Student: An arginine on one strand of the target, a DUF1508 domain-containing protein from Cytophagales, meets a tyrosine of this antibody Fv through both packing and hydrogen bonds.

The target is: MGKFKVFKSTVNQQYFFRFNASNGEQILSSEMYTTKQNCYNGIAAVKSRAPYDSAYLRIDNPLDYRFNMISTNYQVIARSSEGYTTKVNRENAIGVVKNEAPTAPIEDLS

The starting Fv is: VH: EVQLVESGGGLIQPGGSLRLSCAASGFTLDKYRMSWVRQAPGKGLEWVSVIKVSGRIYYADSVKGRFTISRDNSKNTLYLQMSSLRAEDTAVYYCARTDDNDSEYWGQGTMVTVSS VL: DIQMTQSPFTLSASVGDRVTITCRASQSIYNDLNWYQQKPGKAPKLLIYAAFILQSGVPSRFSGSESGTDFTLTISSLQPEDFATYYCQQEYSIKWTFGQGTKVEIK

How should I read the comparisons?

Tutor: Every structure and binding outcome here is computed, not measured. H: and L: mark the antibody's heavy and light chains, each numbered sequentially, and unprefixed residues are the target's. Each mutant is compared with the parent sequence, the best design so far.

Student: What happens with H:D30K, H:V53A and L:Y92W?

Tutor: Predicted affinity is lower. In the parent, L:Y92 in CDR-L3 packs against that arginine, R66, and hydrogen-bonds to it. H:V53 in CDR-H2 rests on N23, while H:D30 in CDR-H1 has no lasting contact. The mutant cannot be placed reliably on the target, so the cause is unclear.

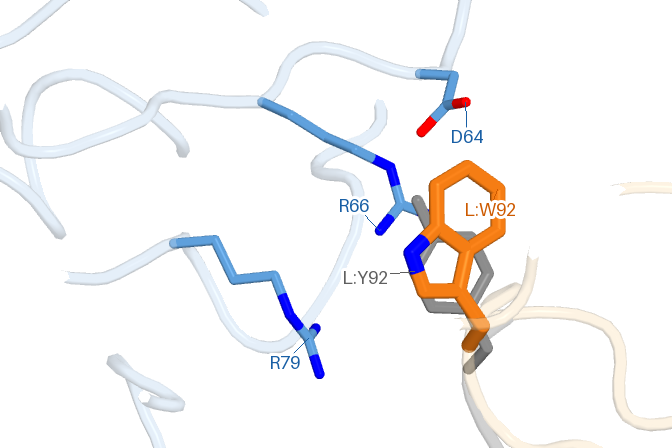
L:Y92W near D64, R66 and R79, with the old side chain gray, the new one orange and target residues blue. Throughout, dashed lines are the polar contacts of just the one model drawn; the discussion ignores those that don't recur across predictions.

Student: And H:S54G with L:Y92W?

Tutor: The pair is expected to reduce affinity greatly. H:S54 in CDR-H2 hydrogen-bonds to E25. Glycine removes its hydroxyl and may loosen the loop, though no dependable complex emerges to show this.

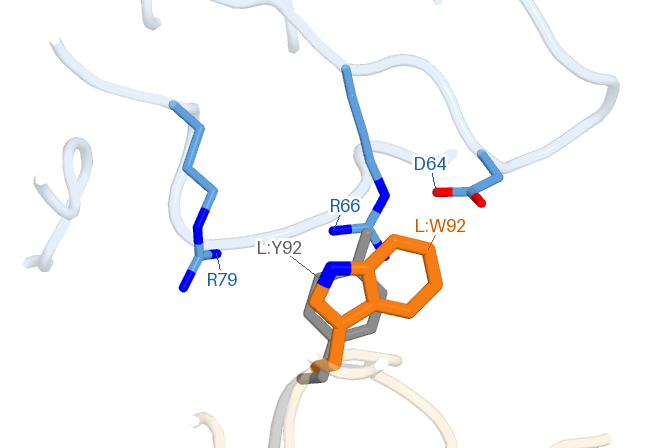
L:Y92W beside D64, R66 and R79.

Student: What about L:Y30R and L:Y92G?

Tutor: They are predicted to impair binding severely, leaving the pose uncertain. L:Y30 in CDR-L1 lies against R79, so both mutations remove a ring from beside an arginine. Aromatic faces suit arginine's flat, charged group, whereas another arginine could repel it.

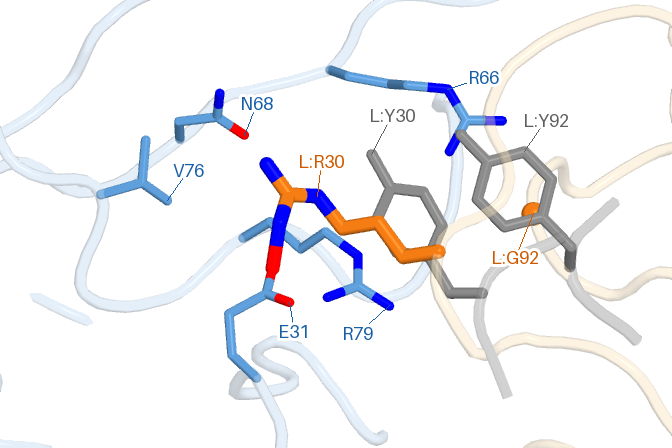
L:Y92G and L:Y30R with R66, R79 and neighbouring target residues.

Student: Suppose H:D100P and L:I53G accompany L:Y92W.

Tutor: Predicted affinity is much lower. H:D100 in CDR-H3 packs against Q26, and L:I53 in CDR-L2 against F16. Proline constrains the backbone and glycine gives up hydrophobic contact, but without a credible pose these remain possible explanations.

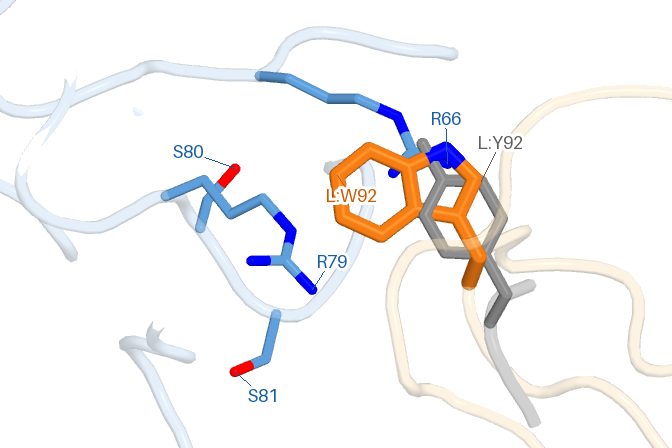
L:Y92W alongside R66, R79, S80 and S81.

Student: How do H:N101K and L:Y92E fare?

Tutor: A large reduction in affinity is expected, with no settled binding geometry. H:N101 in CDR-H3 only grazes K5 and N20, and lysine could repel K5. Glutamate might pair with R66, but it sacrifices the ring.

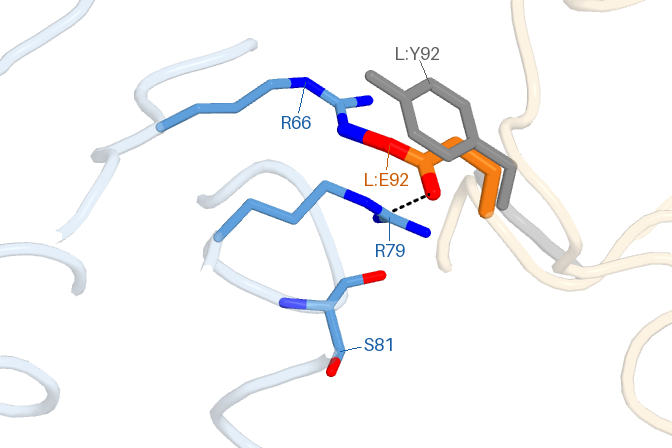
L:Y92E near R66, R79 and S81.

Student: And L:Y30S with L:I94H?

Tutor: This mutant has far lower predicted affinity and no trustworthy pose. Serine offers R79 little of the surface that tyrosine does. L:I94 in CDR-L3 just brushes E82, and histidine's effect there cannot be separated out.

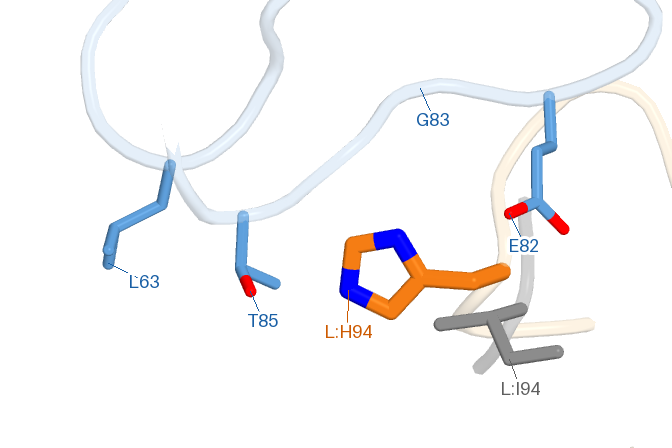
L:I94H with L63, E82, G83 and T85.

Student: What does H:S54G with L:I53P do?

Tutor: It is predicted to impair binding badly. The hydroxyl facing E25 goes, and proline may distort the loop that covers F16. The placement is again too uncertain to check.

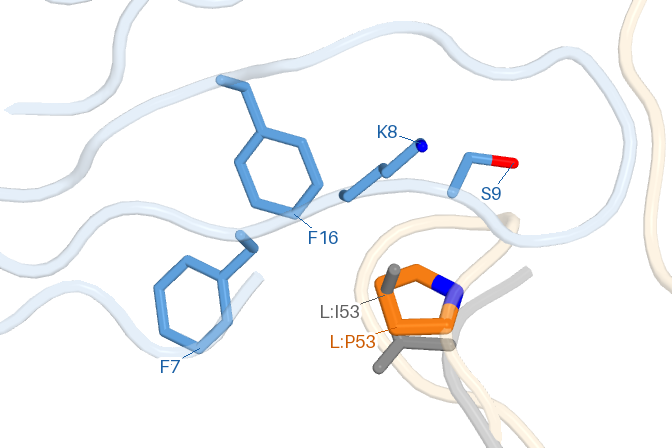
L:I53P beside F7, K8, S9 and F16.

Student: What about H:D30K, H:S54D and L:I94T?

Tutor: Predicted affinity is much higher, and this becomes the parent sequence. H:V53 gains a backbone hydrogen bond to E25, L:T94 lightly touches E82 and G83, and H:K30 has no persistent contact. Yet H:D54 trades serine's hydrogen bonds for a negative charge close to E25, normally unfavorable. The loop may settle differently, but the contacts do not fully explain the gain or single out one mutation.

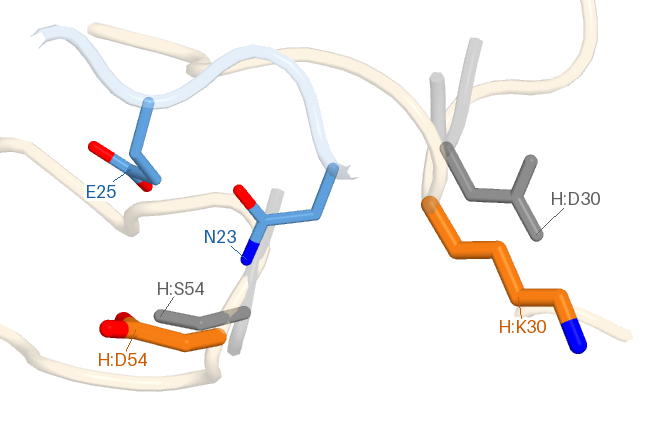
H:S54D and H:D30K, with N23 and E25.

Student: From that parent, what about H:D54T, H:R56V and L:Y92D?

Tutor: They are expected to reduce affinity sharply, and no reliable pose results. H:R56 in CDR-H2 forms salt bridges with E25 and E82 and packs against Y84 and N89. Valine lacks both its charge and its reach, while aspartate removes the ring at R66. Those losses may outweigh any relief of repulsion by threonine.

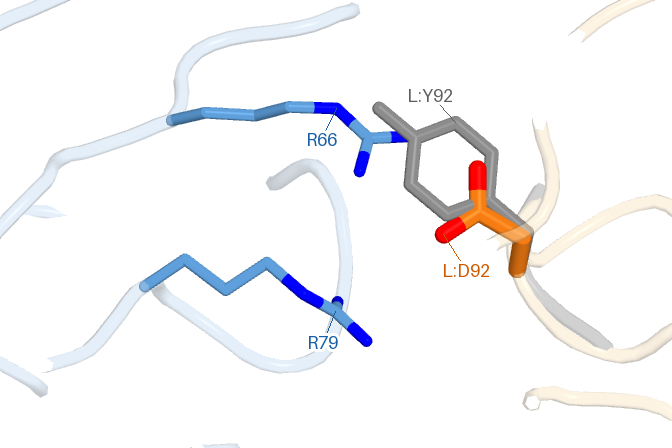
L:Y92D near R66 and R79.

Student: And H:D54G with L:Y92W?

Tutor: Predicted affinity is far lower. H:G54 replaces the like-charge contact with a backbone hydrogen bond to E25, and L:W92 keeps the packing and backbone hydrogen bond at R66. These contacts look sound and leave the decline unexplained.

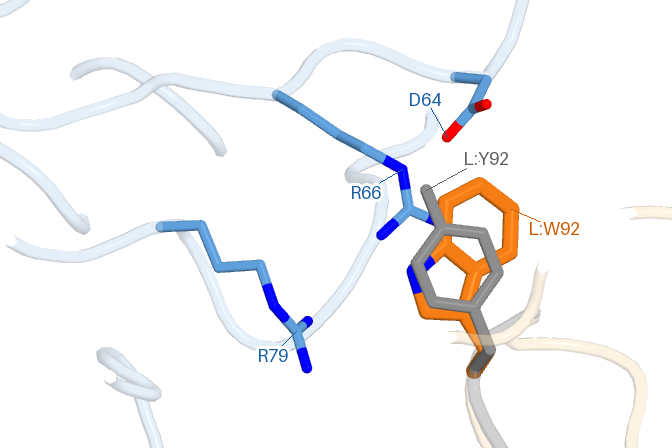
L:Y92W with D64, R66 and R79.

Student: What comes of H:Y58F and L:Y30V?

Tutor: Binding is predicted to be greatly impaired. Without its hydroxyl, H:F58 in CDR-H2 only skims T85, where tyrosine packs. L:V30 still meets R79, but L:D32 loses its salt bridge to R18 and H:R56 leaves N89. H:V53 and H:D54 gain contacts with E25, apparently too little to compensate.

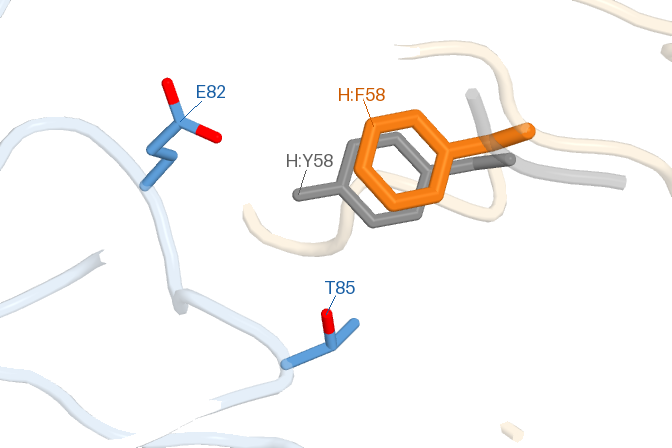
H:Y58F beside E82 and T85.

Student: How about H:D100N, H:N101W and L:S93Q?

Tutor: The three are expected to reduce affinity. H:W101 spreads across K5, F7, N20 and Q26, and H:D102 gains a salt bridge to K5. However, this parent's hydrogen bond from H:N101 to K5 disappears, and H:N100 has less contact with Q26. L:Q93 in CDR-L3, like serine, hardly reaches R66. More contact need not mean a better fit.

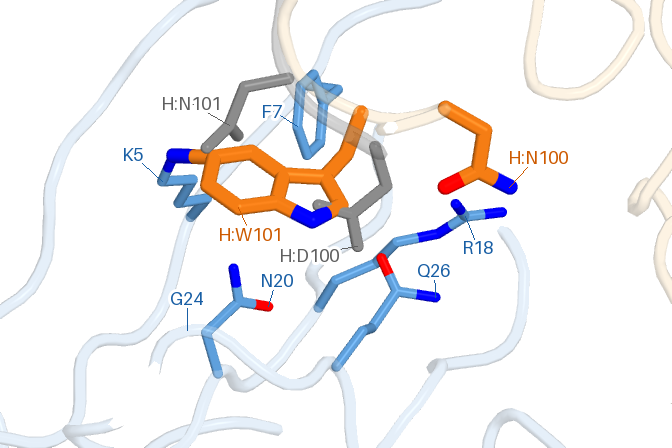
H:N101W and H:D100N among K5, F7, N20 and Q26.

Student: And H:R56K with H:N101R?

Tutor: Predicted affinity is much lower. H:K56 keeps only the packing on N89, losing Y84 and both salt bridges, which suggests that arginine's shape matters as well as its charge. H:R101 loses the hydrogen bond to K5 and finds no stable partner. New salt bridges, from H:R33 to E25 and E82 and from H:D100 to K5, seem not to make up the difference.

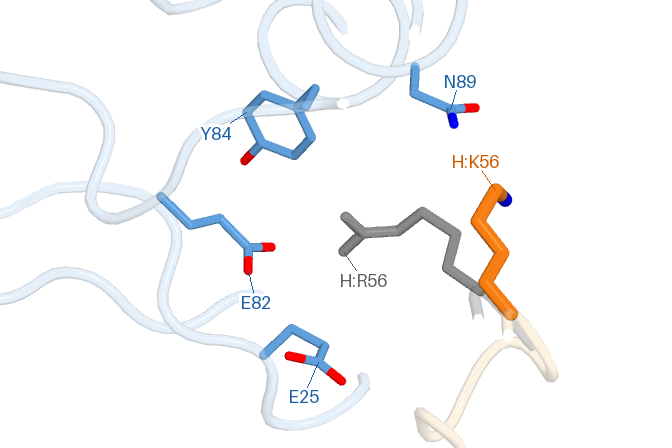
H:R56K with E25, E82, Y84 and N89.

Student: What happens with L:Y49L and L:Y92R?

Tutor: They are predicted to impair binding heavily, with no convincing pose. The framework residue L:Y49 packs against F7, and leucine may not match that ring-to-ring fit. L:R92 would also bring positive charge to R66.

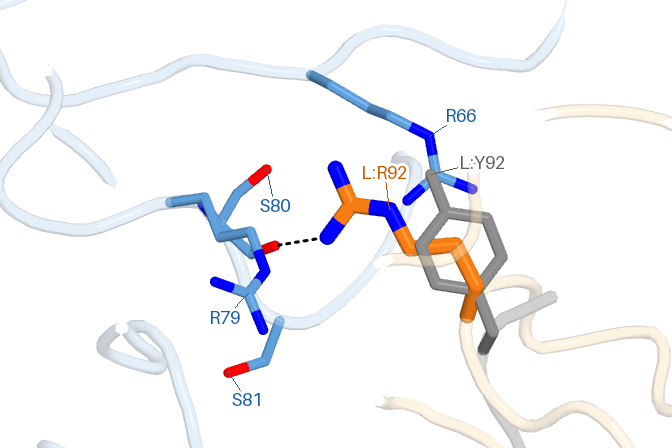
L:Y92R near R66, R79, S80 and S81.

Student: And H:V53A with L:Y30F?

Tutor: This pair is expected to enhance affinity and is carried forward. H:A53 gives up packing on N23 but keeps the backbone hydrogen bond to E25. L:F30 still lies against R79, so the hydroxyl appears dispensable, though the contacts do not reveal the source of the gain. H:V53A and H:D30K have now each appeared in an improved mutant, casting suspicion on L:Y92W, their earlier partner.

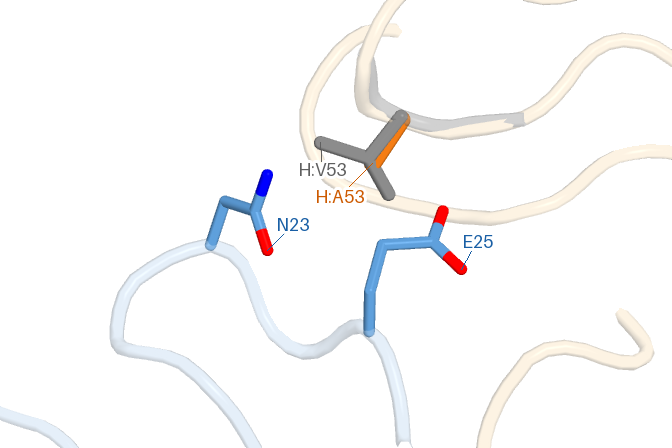
H:V53A beside N23 and E25.

Student: Which design is best overall?

Tutor: That one, carrying H:D30K, H:V53A, H:S54D, L:Y30F and L:I94T. Its interface is modelled with confidence, and its predicted affinity is much higher than at the start.

Its sequence is: VH: EVQLVESGGGLIQPGGSLRLSCAASGFTLKKYRMSWVRQAPGKGLEWVSVIKADGRIYYADSVKGRFTISRDNSKNTLYLQMSSLRAEDTAVYYCARTDDNDSEYWGQGTMVTVSS VL: DIQMTQSPFTLSASVGDRVTITCRASQSIFNDLNWYQQKPGKAPKLLIYAAFILQSGVPSRFSGSESGTDFTLTISSLQPEDFATYYCQQEYSTKWTFGQGTKVEIK

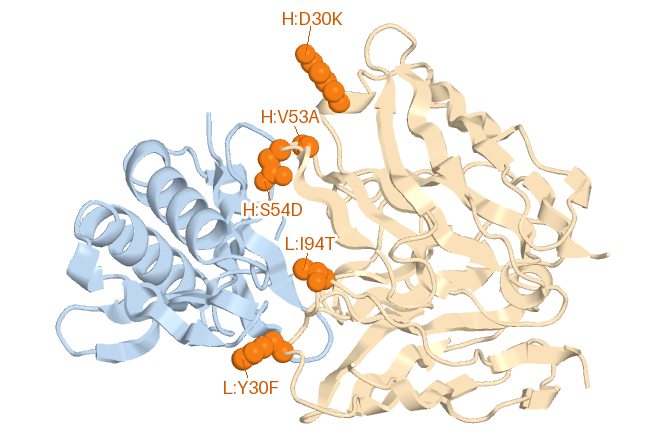
The final complex, with the target pale blue, the binder pale orange and side chains that differ from the start as orange spheres.

Student: So what does this target want from a binder?

Tutor: The predictions favor aromatic rings against its arginines: tyrosine at L:92 for R66, and phenylalanine or tyrosine at L:30 for R79. Nearby, L:D32 pairs with R18 and R79, and L:N31 hydrogen-bonds to R79. The patch around F7, F16 and M32 takes hydrophobic cover from L:Y49, L:A50, L:F52 and L:I53.

The acidic loops suit H:K52 and H:R56, both bridging to E82 in the final model, with H:Y58 against T85. A small residue at H:53 can keep the backbone hydrogen bond to E25, and aspartate at H:54 is accommodated despite its charge.

The predictions discourage replacing L:Y92 or H:R56, losing the ring at L:30, or putting glycine at H:54, glycine or proline at L:53, or large side chains at H:101. These mutations all come in combinations, so each warning is an inference.